# Exploring a minibinder against tautomerase YusQ

The target is tautomerase YusQ: MPFVKIYYSENTLNEEELEKMGECIHLSLIEHFNIPENDYFQMFLPYQQNKFLYNPYYLLERGEKRTENMIYVSITCGPGRTVQQKKDLYQSVSLKITEYSDVKTSDIFITLNETAAENWSFGQGIAQMVKIKGEKNEK

The starting binder: VPAGLSEDEARRAFKAALKTPPGRELFRAFMELEKLLVRARQNGQSLSEIADEISELEAKIEKYAAELERQGLPPFLLF

This is the structural model for those sequences.
Amino acid sequence: MPFVKIYYSENTLNEEELEKMGECIHLSLIEHFNIPENDYFQMFLPYQQNKFLYNPYYLLERGEKRTENMIYVSITCGPGRTVQQKKDLYQSVSLKITEYSDVKTSDIFITLNETAAENWSFGQGIAQMVKIKGEKNEK
Amino acid sequence: VPAGLSEDEARRAFKAALKTPPGRELFRAFMELEKLLVRARQNGQSLSEIADEISELEAKIEKYAAELERQGLPPFLLF
């Protein structure tokens, strides 16, 4: 059930670079969150440089810093993943993006927001993930 | 690592090649291959059970690597 928002600095990435980034995130979710391949919803949201304020150094190691090319990946997903699965996801997303692009790991900021199955409507005004009359929830 | 290049030079060359049209197709074929391998592992399938699909994707990779080479771009794989 992942819904992904990818915030990027306006004019720093073209359509092809965004596609590659989205594929890296999706493959990471398949591998570490065991989602189906067709369960992908990704939104690319450009931000203006003066509309995103952040400390360039806070909690980064080895003297690395955040640049004007910072990318925020906001992932809303269903519950039930372990701490280790989440750590593996963050690492996989960062490593794959940096393998296939010029983006640096210090510029990749990730938050994960878990919400219950009843908090999702995939469309048509239906809560598709809610079980009725003793049906089991699908992961 | 390709002959005649340092590891850093090879990584930079690969990333630059991926910005071209044949390089984008090469990237897509890599991702499709990775998805296939993840699916096979999750389903307990052996590589022989998916050998035809692997061969098809490998042929695509070879095709686009050859197109990069014809364009004077380094057509190498990090895997």
């Amino acid at each position: 059930m992942p819904f992904v928002k990818i915030y990027y600095s306006e004019n720093t990435l073209n359509e092809e670079e965004l596609e590659k980034m989205g594929e890296c995130i999706h493959l990471s979710l398949i591998e570490h969150f065991n989602i189906p391949e067709n369960d992908y919803f990704q939104m690319f949201l450009p931000y203006q440089q003066n509309k995103f304020l952040y400390n360039p150094y806070y909690l980064l190691e080895r003297g690395e810093k955040r640049t004007e090319n910072m990318i925020y990946v906001s992932i809303t997903c269903g519950p039930g993943r372990t701490v280790q699965q989440k750590k593996d996801l963050y690492q996989s997303v960062s490593l794959k993006i940096t393998e296939y692009s010029d983006v640096k790991t210090s510029d990749i900021f990730i938050t994960l927001n878990e919400t219950a199955a009843e908090n999702w409507s995939f469309g048509q005004g239906i809560a598709q993930m809610v079980k009725i009359k003793g049906e089991k929830n699908e992961k | 690592v390709p002959a005649g290049l340092s590891e850093d030079e090879a990584r930079r060359a690969f990333k630059a090649a991926l910005k071209t049209p044949p390089g984008r197709e090469l990237f897509r074929a890599f991702m499709e291959l990775e998805k296939l391998l993840v699916r096979a592992r999750q389903n307990g399938q052996s590589l022989s059970e998916i050998a035809d699909e692997i061969s098809e994707l490998e042929a695509k990779i070879e095709k686009y690597a050859a197109e990069l080479e014809r364009q004077g771009l380094p057509p190498f794989l990090l895997f």

Every structure and outcome described here is a computed prediction, and none comes from a binding experiment.

## 1. Mutant A16->E

If the binder carries A16->E, does its predicted binding to YusQ get stronger?

Prediction: No, binding stays about the same. Binder A16, in helix 1, makes no lasting contact with the target. Glutamate brings a negative charge near target D102, but any repulsion appears too weak to matter. The starting binder remains the parent sequence, the best design so far, from which the next mutant is made.

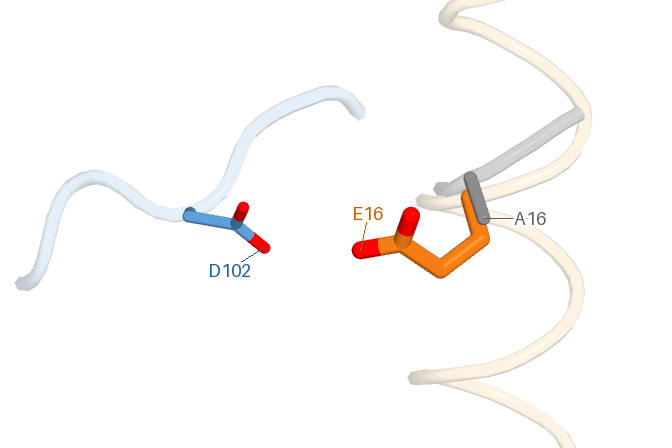
Binder replacement A16->E near target D102, with the old side chain in gray, the new one in orange and the target in blue. In every panel, a dashed line is a polar contact in that particular model; the text goes by what most predictions agree on, which may be fewer bonds.

## 2. Mutant E34->L, V38->Y

Could E34->L with V38->Y give the binder a tighter modelled hold on the target?

Prediction: No, a looser hold. In helix 2 of the parent sequence, E34 rests against target L27, and V38 against target I30 and E31. The mutant cannot be placed reliably on YusQ. Tyrosine may be too bulky for the valine's space, but either replacement could be responsible, and neither is kept.

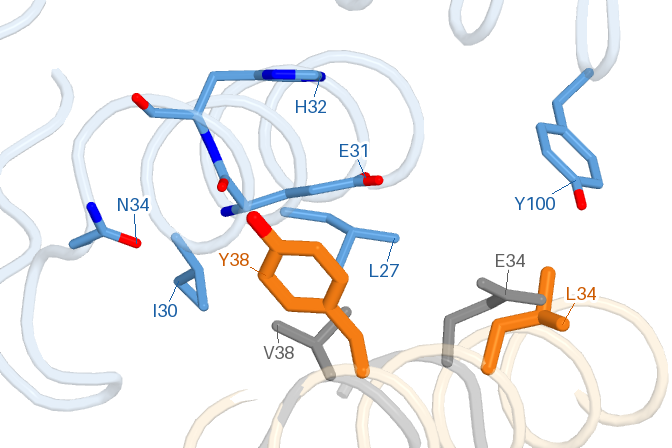
E34->L and V38->Y overlaid on the parent pose, near target L27, I30 and E31.

## 3. Mutant L18->M, F79->Q

Is the mutant with L18->M and F79->Q expected to lose affinity?

Prediction: Yes, affinity is lost. Binder L18, in helix 1, lies against target Y100, while the loop residue F79 has no steady partner on YusQ. Flexible methionine might fit the tyrosine less well, but the mutant's position is uncertain and the two effects cannot be separated. Both replacements are dropped.

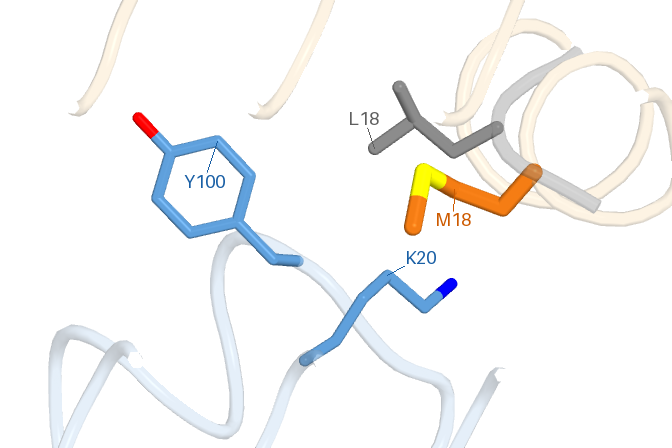
L18->M overlaid on the parent pose, beside target K20 and Y100.

## 4. Mutant F30->I, I61->V

Do F30->I and I61->V make a poorer predicted binder than the parent sequence?

Prediction: No, a far better one. Binder position 30, in helix 2, only grazes target Y100 with either side chain, and position 61, in helix 3, stays out of the interface. These contacts do not explain the gain. Smaller side chains may let the helices settle differently, though neither replacement can be credited alone. Both enter the parent sequence.

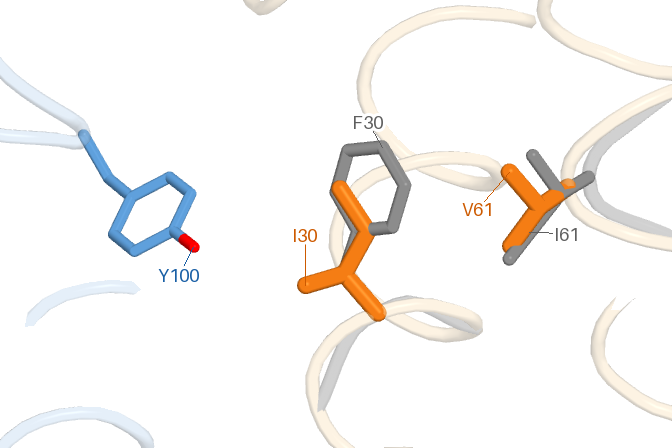
F30->I and I61->V, shown with target Y100.

## 5. Mutant K19->H, R28->H

With K19->H and R28->H, does computed binding get stronger?

Prediction: No, it weakens instead. Binder K19 in helix 1 forms a salt bridge with target D102, as R28 in helix 2 does with target E19. In the mutant, H19 leans on target E17, H28 has no steady partner, and the backbone of binder L18 gains a hydrogen bond to target K20. Histidine is mostly uncharged, so the lost charge pairs probably outweigh the new contacts. The parent sequence stands.

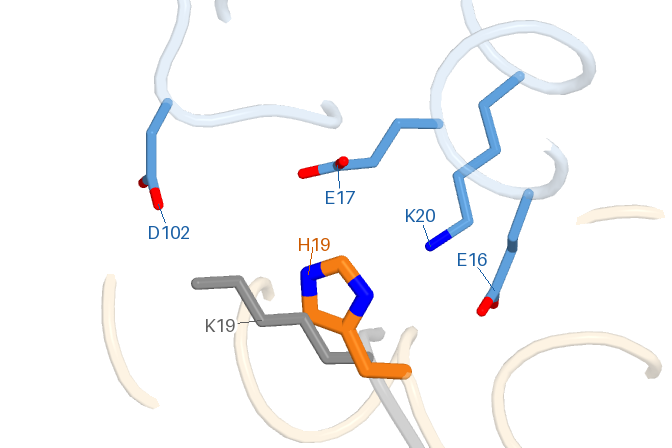
K19->H among target E16, E17, K20 and D102.

## 6. Mutant F27->I, V38->I

Could F27->I with V38->I tighten the binder's predicted hold?

Prediction: No, the hold is far looser. Both positions lie in helix 2, where F27 nestles among target K20, E23, C24 and Y100, and V38 meets target I30 and E31. No dependable complex emerges for the mutant. This pair alone cannot tell us whether losing the ring or enlarging the valine matters more, and both replacements are discarded.

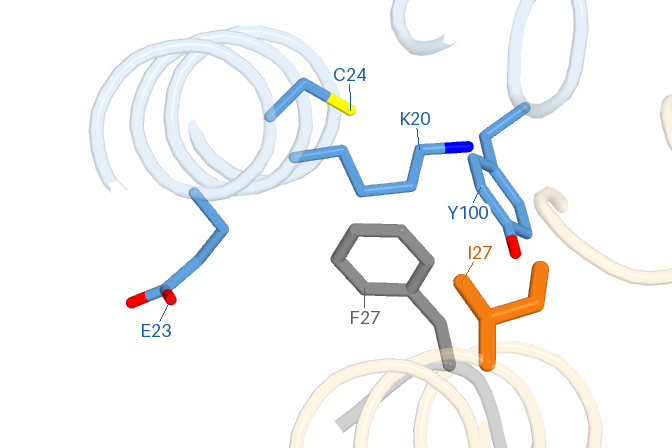
F27->I overlaid on the parent pose, among target K20, E23, C24 and Y100.

## 7. Mutant K35->R

Does the K35->R mutant lose predicted affinity?

Prediction: No, affinity is preserved. Binder K35, in helix 2, forms a salt bridge with target E23 and touches target I30. Arginine keeps the bridge and lies against target E37 instead. Elsewhere, binder I30 settles onto target Y100 and binder R41 pairs with target E31, while binder M31 leaves target L27. Retaining the positive charge plausibly explains the tolerance. The parent sequence keeps its lysine.

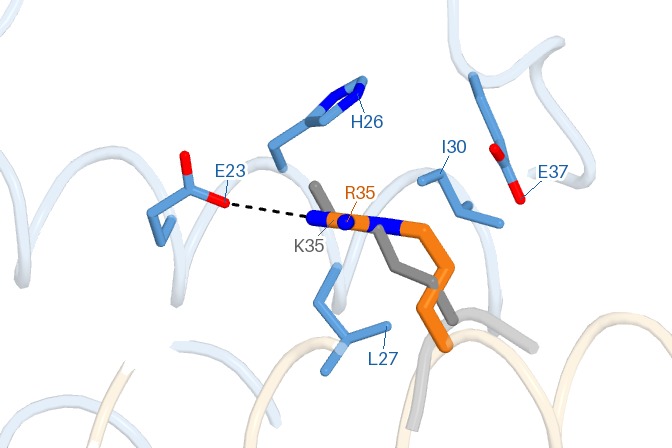
K35->R with target E23, I30 and E37.

## 8. Mutant F27->I

Is the mutant with only F27->I a poorer modelled binder than the parent sequence?

Prediction: Yes, a far poorer binder. With binder V38 untouched, removing the ring is enough to leave the binding position unresolved. Isoleucine is hydrophobic too, but it is shorter and branches near the backbone, so it probably cannot span the space between target C24 and Y100. F27 stays.

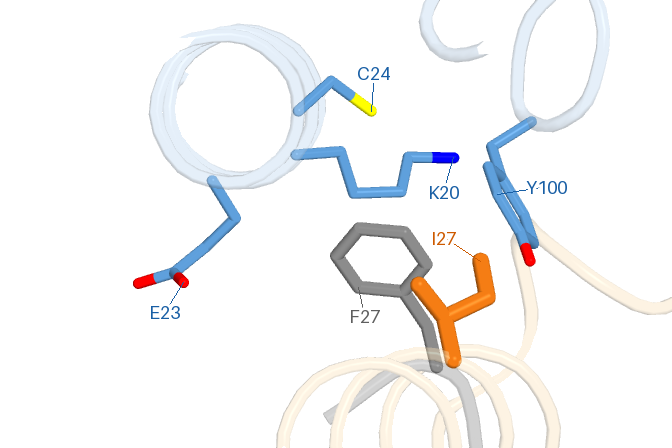
F27->I alone, overlaid on the parent pose with target K20, E23, C24 and Y100.

## 9. Mutant F27->Q

If the binder carries F27->Q, is binding expected to strengthen?

Prediction: No, it weakens sharply, and no trustworthy arrangement with YusQ is found. Glutamine reaches further than isoleucine, but its polar amide seems a poor substitute for a broad ring against target C24, Y100 and the carbon stems of K20 and E23. The replacement is not kept.

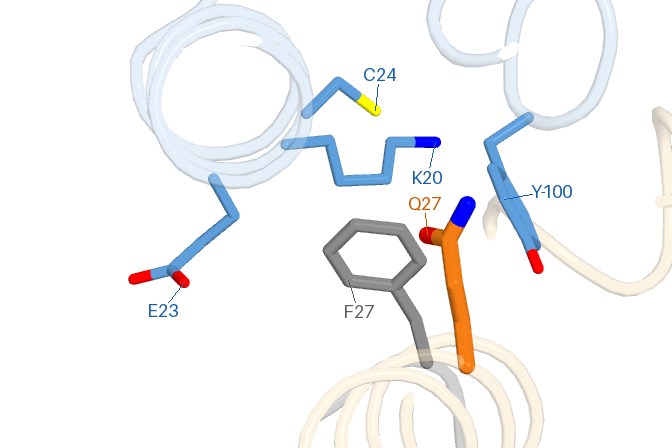
F27->Q overlaid on the parent pose, facing target K20, E23, C24 and Y100.

## 10. Mutant R39->Q

Could R39->Q give the binder a tighter computed hold?

Prediction: No, a looser hold. Binder R39, in helix 2, forms a salt bridge with target E37, whereas the shorter, neutral glutamine only brushes target I30 and E37. Binder R41 gains a bridge to target E31, which apparently does not make up for the loss. The parent sequence retains R39.

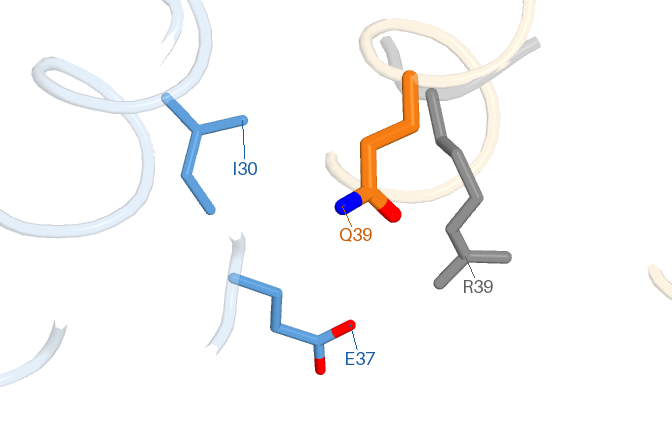
R39->Q beside target I30 and E37.

## 11. Mutant K15->R

Does K15->R cost the binder any predicted affinity?

Prediction: Yes, affinity is lost. Binder K15, in helix 1, donates hydrogen bonds to the backbone of target T98 and S101 and rests against S101. Arginine keeps all of this and also touches target D102, so the contacts offer no clear explanation. Even a replacement that preserves charge can carry a cost, and this one is dropped.

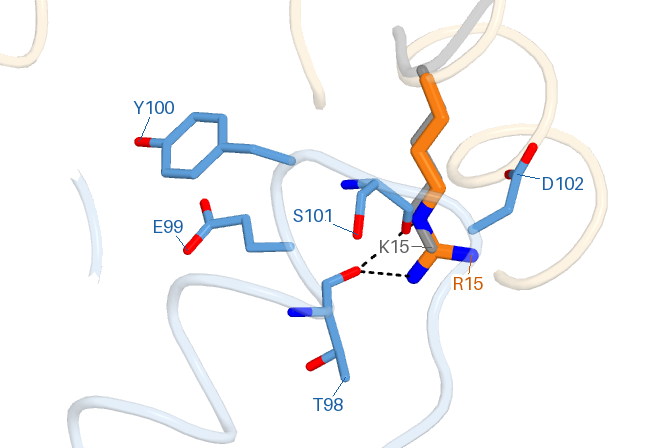
K15->R alongside target residues T98 through D102.

## 12. Mutant Q42->F

Is the Q42->F mutant expected to bind more poorly than the parent sequence?

Prediction: Yes, much more poorly. Binder Q42, in helix 2, hydrogen bonds to target N34 and the backbone of target I30. The mutant has no well-defined place on YusQ. A phenyl ring cannot make the amide's hydrogen bonds, which is a likely cause, and its bulk may contribute. Q42 is retained.

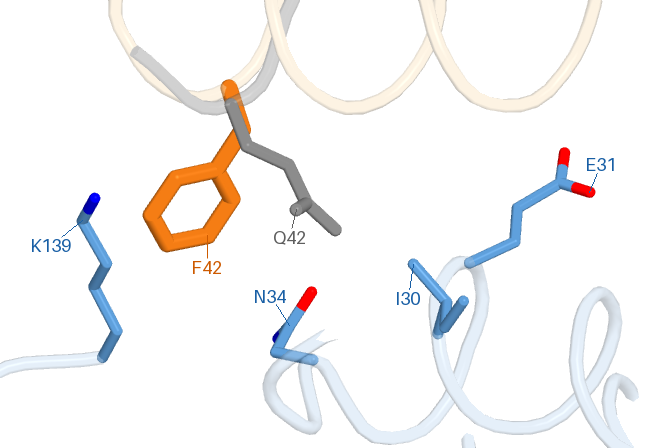
Q42->F overlaid on the parent pose, near target I30, E31 and N34.

## 13. Mutant K35->Q

With K35->Q in the binder, does modelled binding get stronger?

Prediction: No, it becomes far weaker, and the geometry of the complex is uncertain. Glutamine is polar but cannot reproduce lysine's salt bridge with target E23. Since arginine is tolerated here, the position appears to need a long, positively charged side chain. The parent sequence is unchanged.

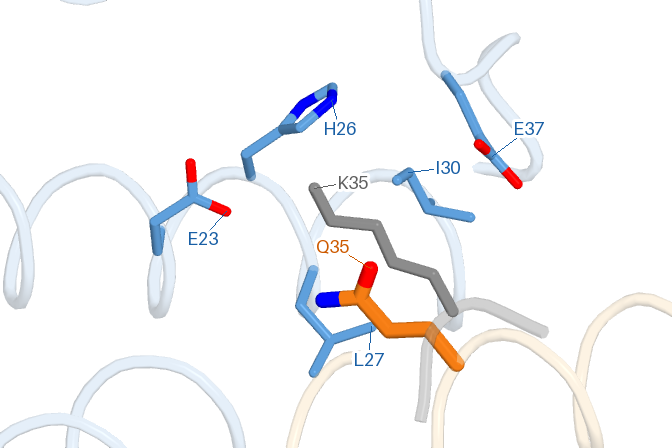
K35->Q overlaid on the parent pose, with target E23, I30 and E37.

## 14. Mutant F27->L

Could F27->L tighten the predicted hold on YusQ?

Prediction: No, the hold is much looser, and the mutant's contacts cannot be assigned with confidence. Leucine branches further from the backbone than isoleucine yet also fares badly. Taken with the glutamine result, this suggests that the patch around target C24 and Y100 needs the size and flat shape of an aromatic ring. Binder F27 remains.

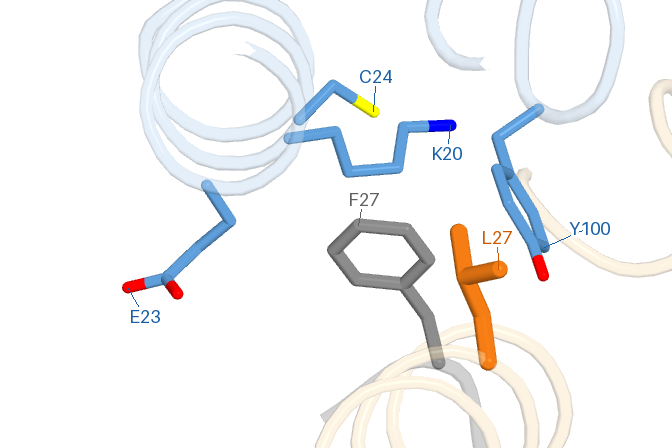
F27->L overlaid on the parent pose, among target K20, E23, C24 and Y100.

## 15. Mutant I30->W, Q42->L

Does the mutant with I30->W and Q42->L lose computed affinity?

Prediction: Yes, a great deal, and it finds no reliable position on the target. In the parent sequence, binder I30 just skims target Y100, while Q42 hydrogen bonds to target N34 and the backbone of the target's own I30. Leucine, like phenylalanine, lacks the amide for those bonds, but bulky tryptophan could also disturb helix 2. The cause is unresolved, and neither replacement is carried forward.

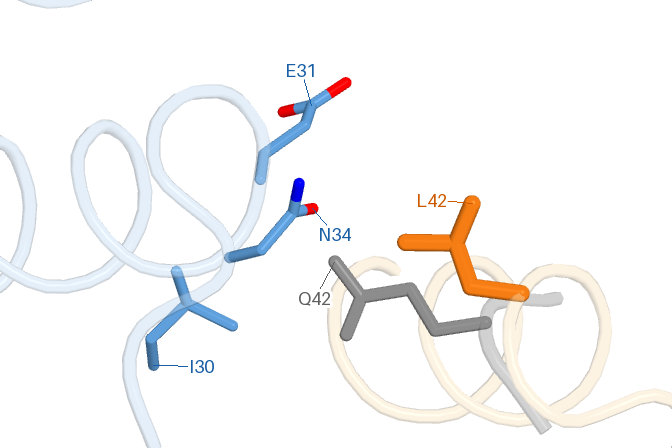
Q42->L overlaid on the parent pose, beside target I30, E31 and N34.

## 16. Mutant K35->G

Is the K35->G mutant a poorer predicted binder than the parent sequence?

Prediction: Yes, far poorer, with no convincing bound arrangement. Glycine removes the side chain that pairs with target E23 and touches target I30, and it tends to destabilize helices. Because helix-friendly glutamine also fares badly, the missing charge is the simplest shared explanation. Binder K35 stays.

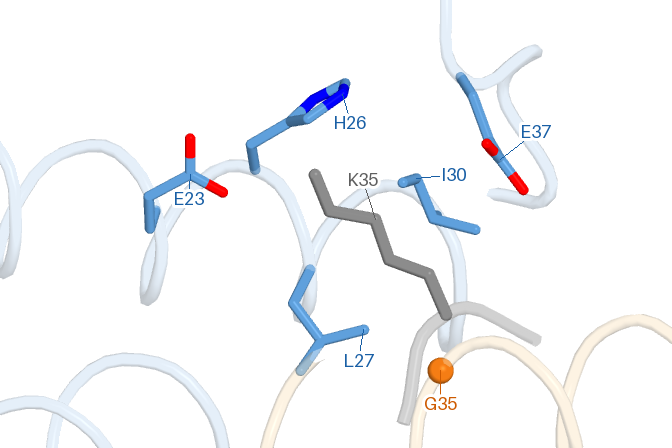
K35->G overlaid on the parent pose, near target E23, I30 and E37.

## 17. Mutant R24->N

If the binder carries R24->N, does its predicted binding get stronger?

Prediction: Yes, much stronger. Binder R24, in helix 2, lies against target E16 and forms a salt bridge with it. Asparagine gives up the bridge, still touches E16 and adds a hydrogen bond to target K20. The backbone of binder L18 also bonds to K20, and binder I30 closes onto target Y100. A short, neutral side chain may suit the neighboring target lysine better than a long, positive one, allowing a closer fit. N24 joins the parent sequence.

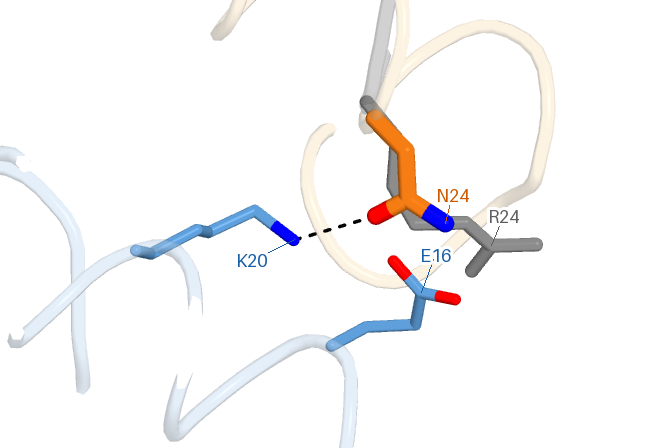
R24->N with target E16 and K20.

## 18. Mutant I54->Y, L78->R

Could I54->Y with L78->R give the binder a tighter modelled hold?

Prediction: No, the hold stays similar. Binder position 54 is in helix 3 and position 78 is in a loop. Neither engages the target steadily before or after replacement, which probably explains why such different side chains have so little effect. They are not adopted.

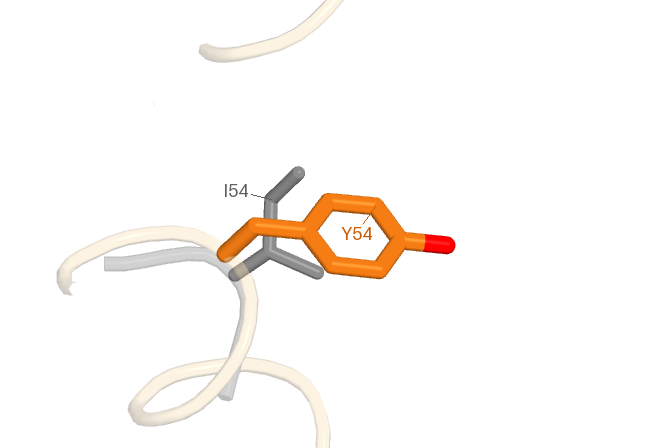
I54->Y in the binder, with no target residue near enough to draw.

## What the predictions favor against YusQ

The best design overall carries F30->I, I61->V and R24->N. It is predicted to bind far better than the starting binder, and its interface is modelled with confidence.

Its sequence: VPAGLSEDEARRAFKAALKTPPGNELFRAIMELEKLLVRARQNGQSLSEIADEISELEAKVEKYAAELERQGLPPFLLF

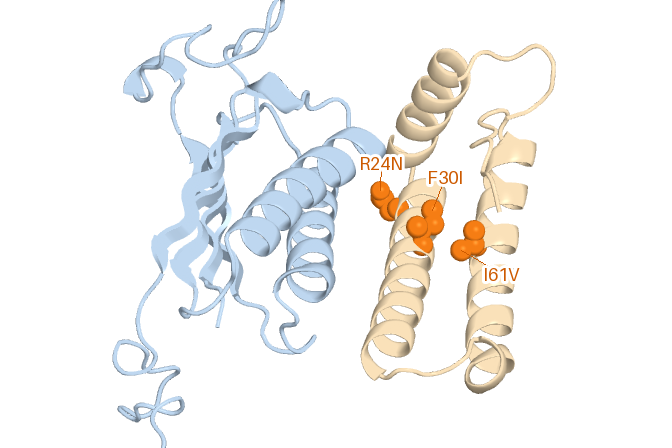
The whole final complex, with the target in pale blue, the binder in pale orange and side chains that differ from the start as orange spheres.

The predictions favor a hydrophobic center in which binder F14, L18, F27, I30 and M31 gather around target Y100. Position 27 appears to need its aromatic ring, since isoleucine, leucine and glutamine each bring a large predicted loss. The smaller pair of binder I30 and V61 is favored over F30 and I61, although their separate effects are unknown.

Around this center, the predictions favor positive side chains facing the target's acidic residues. Binder position 35 accepts lysine or arginine opposite target E23, and position 39 prefers arginine to glutamine opposite target E37. Binder K19 and R28, which pair with target D102 and E19, together do better than histidines.

At the edges, particular hydrogen-bonding side chains are favored: lysine at binder position 15 for the backbone of target T98 and S101, glutamine at 42 for target I30 and N34, and asparagine at 24 for target K20, even at the price of a salt bridge. The replacements to avoid most, by these predictions, are those that remove the ring at binder position 27, neutralize position 35 or put a hydrophobic side chain at position 42.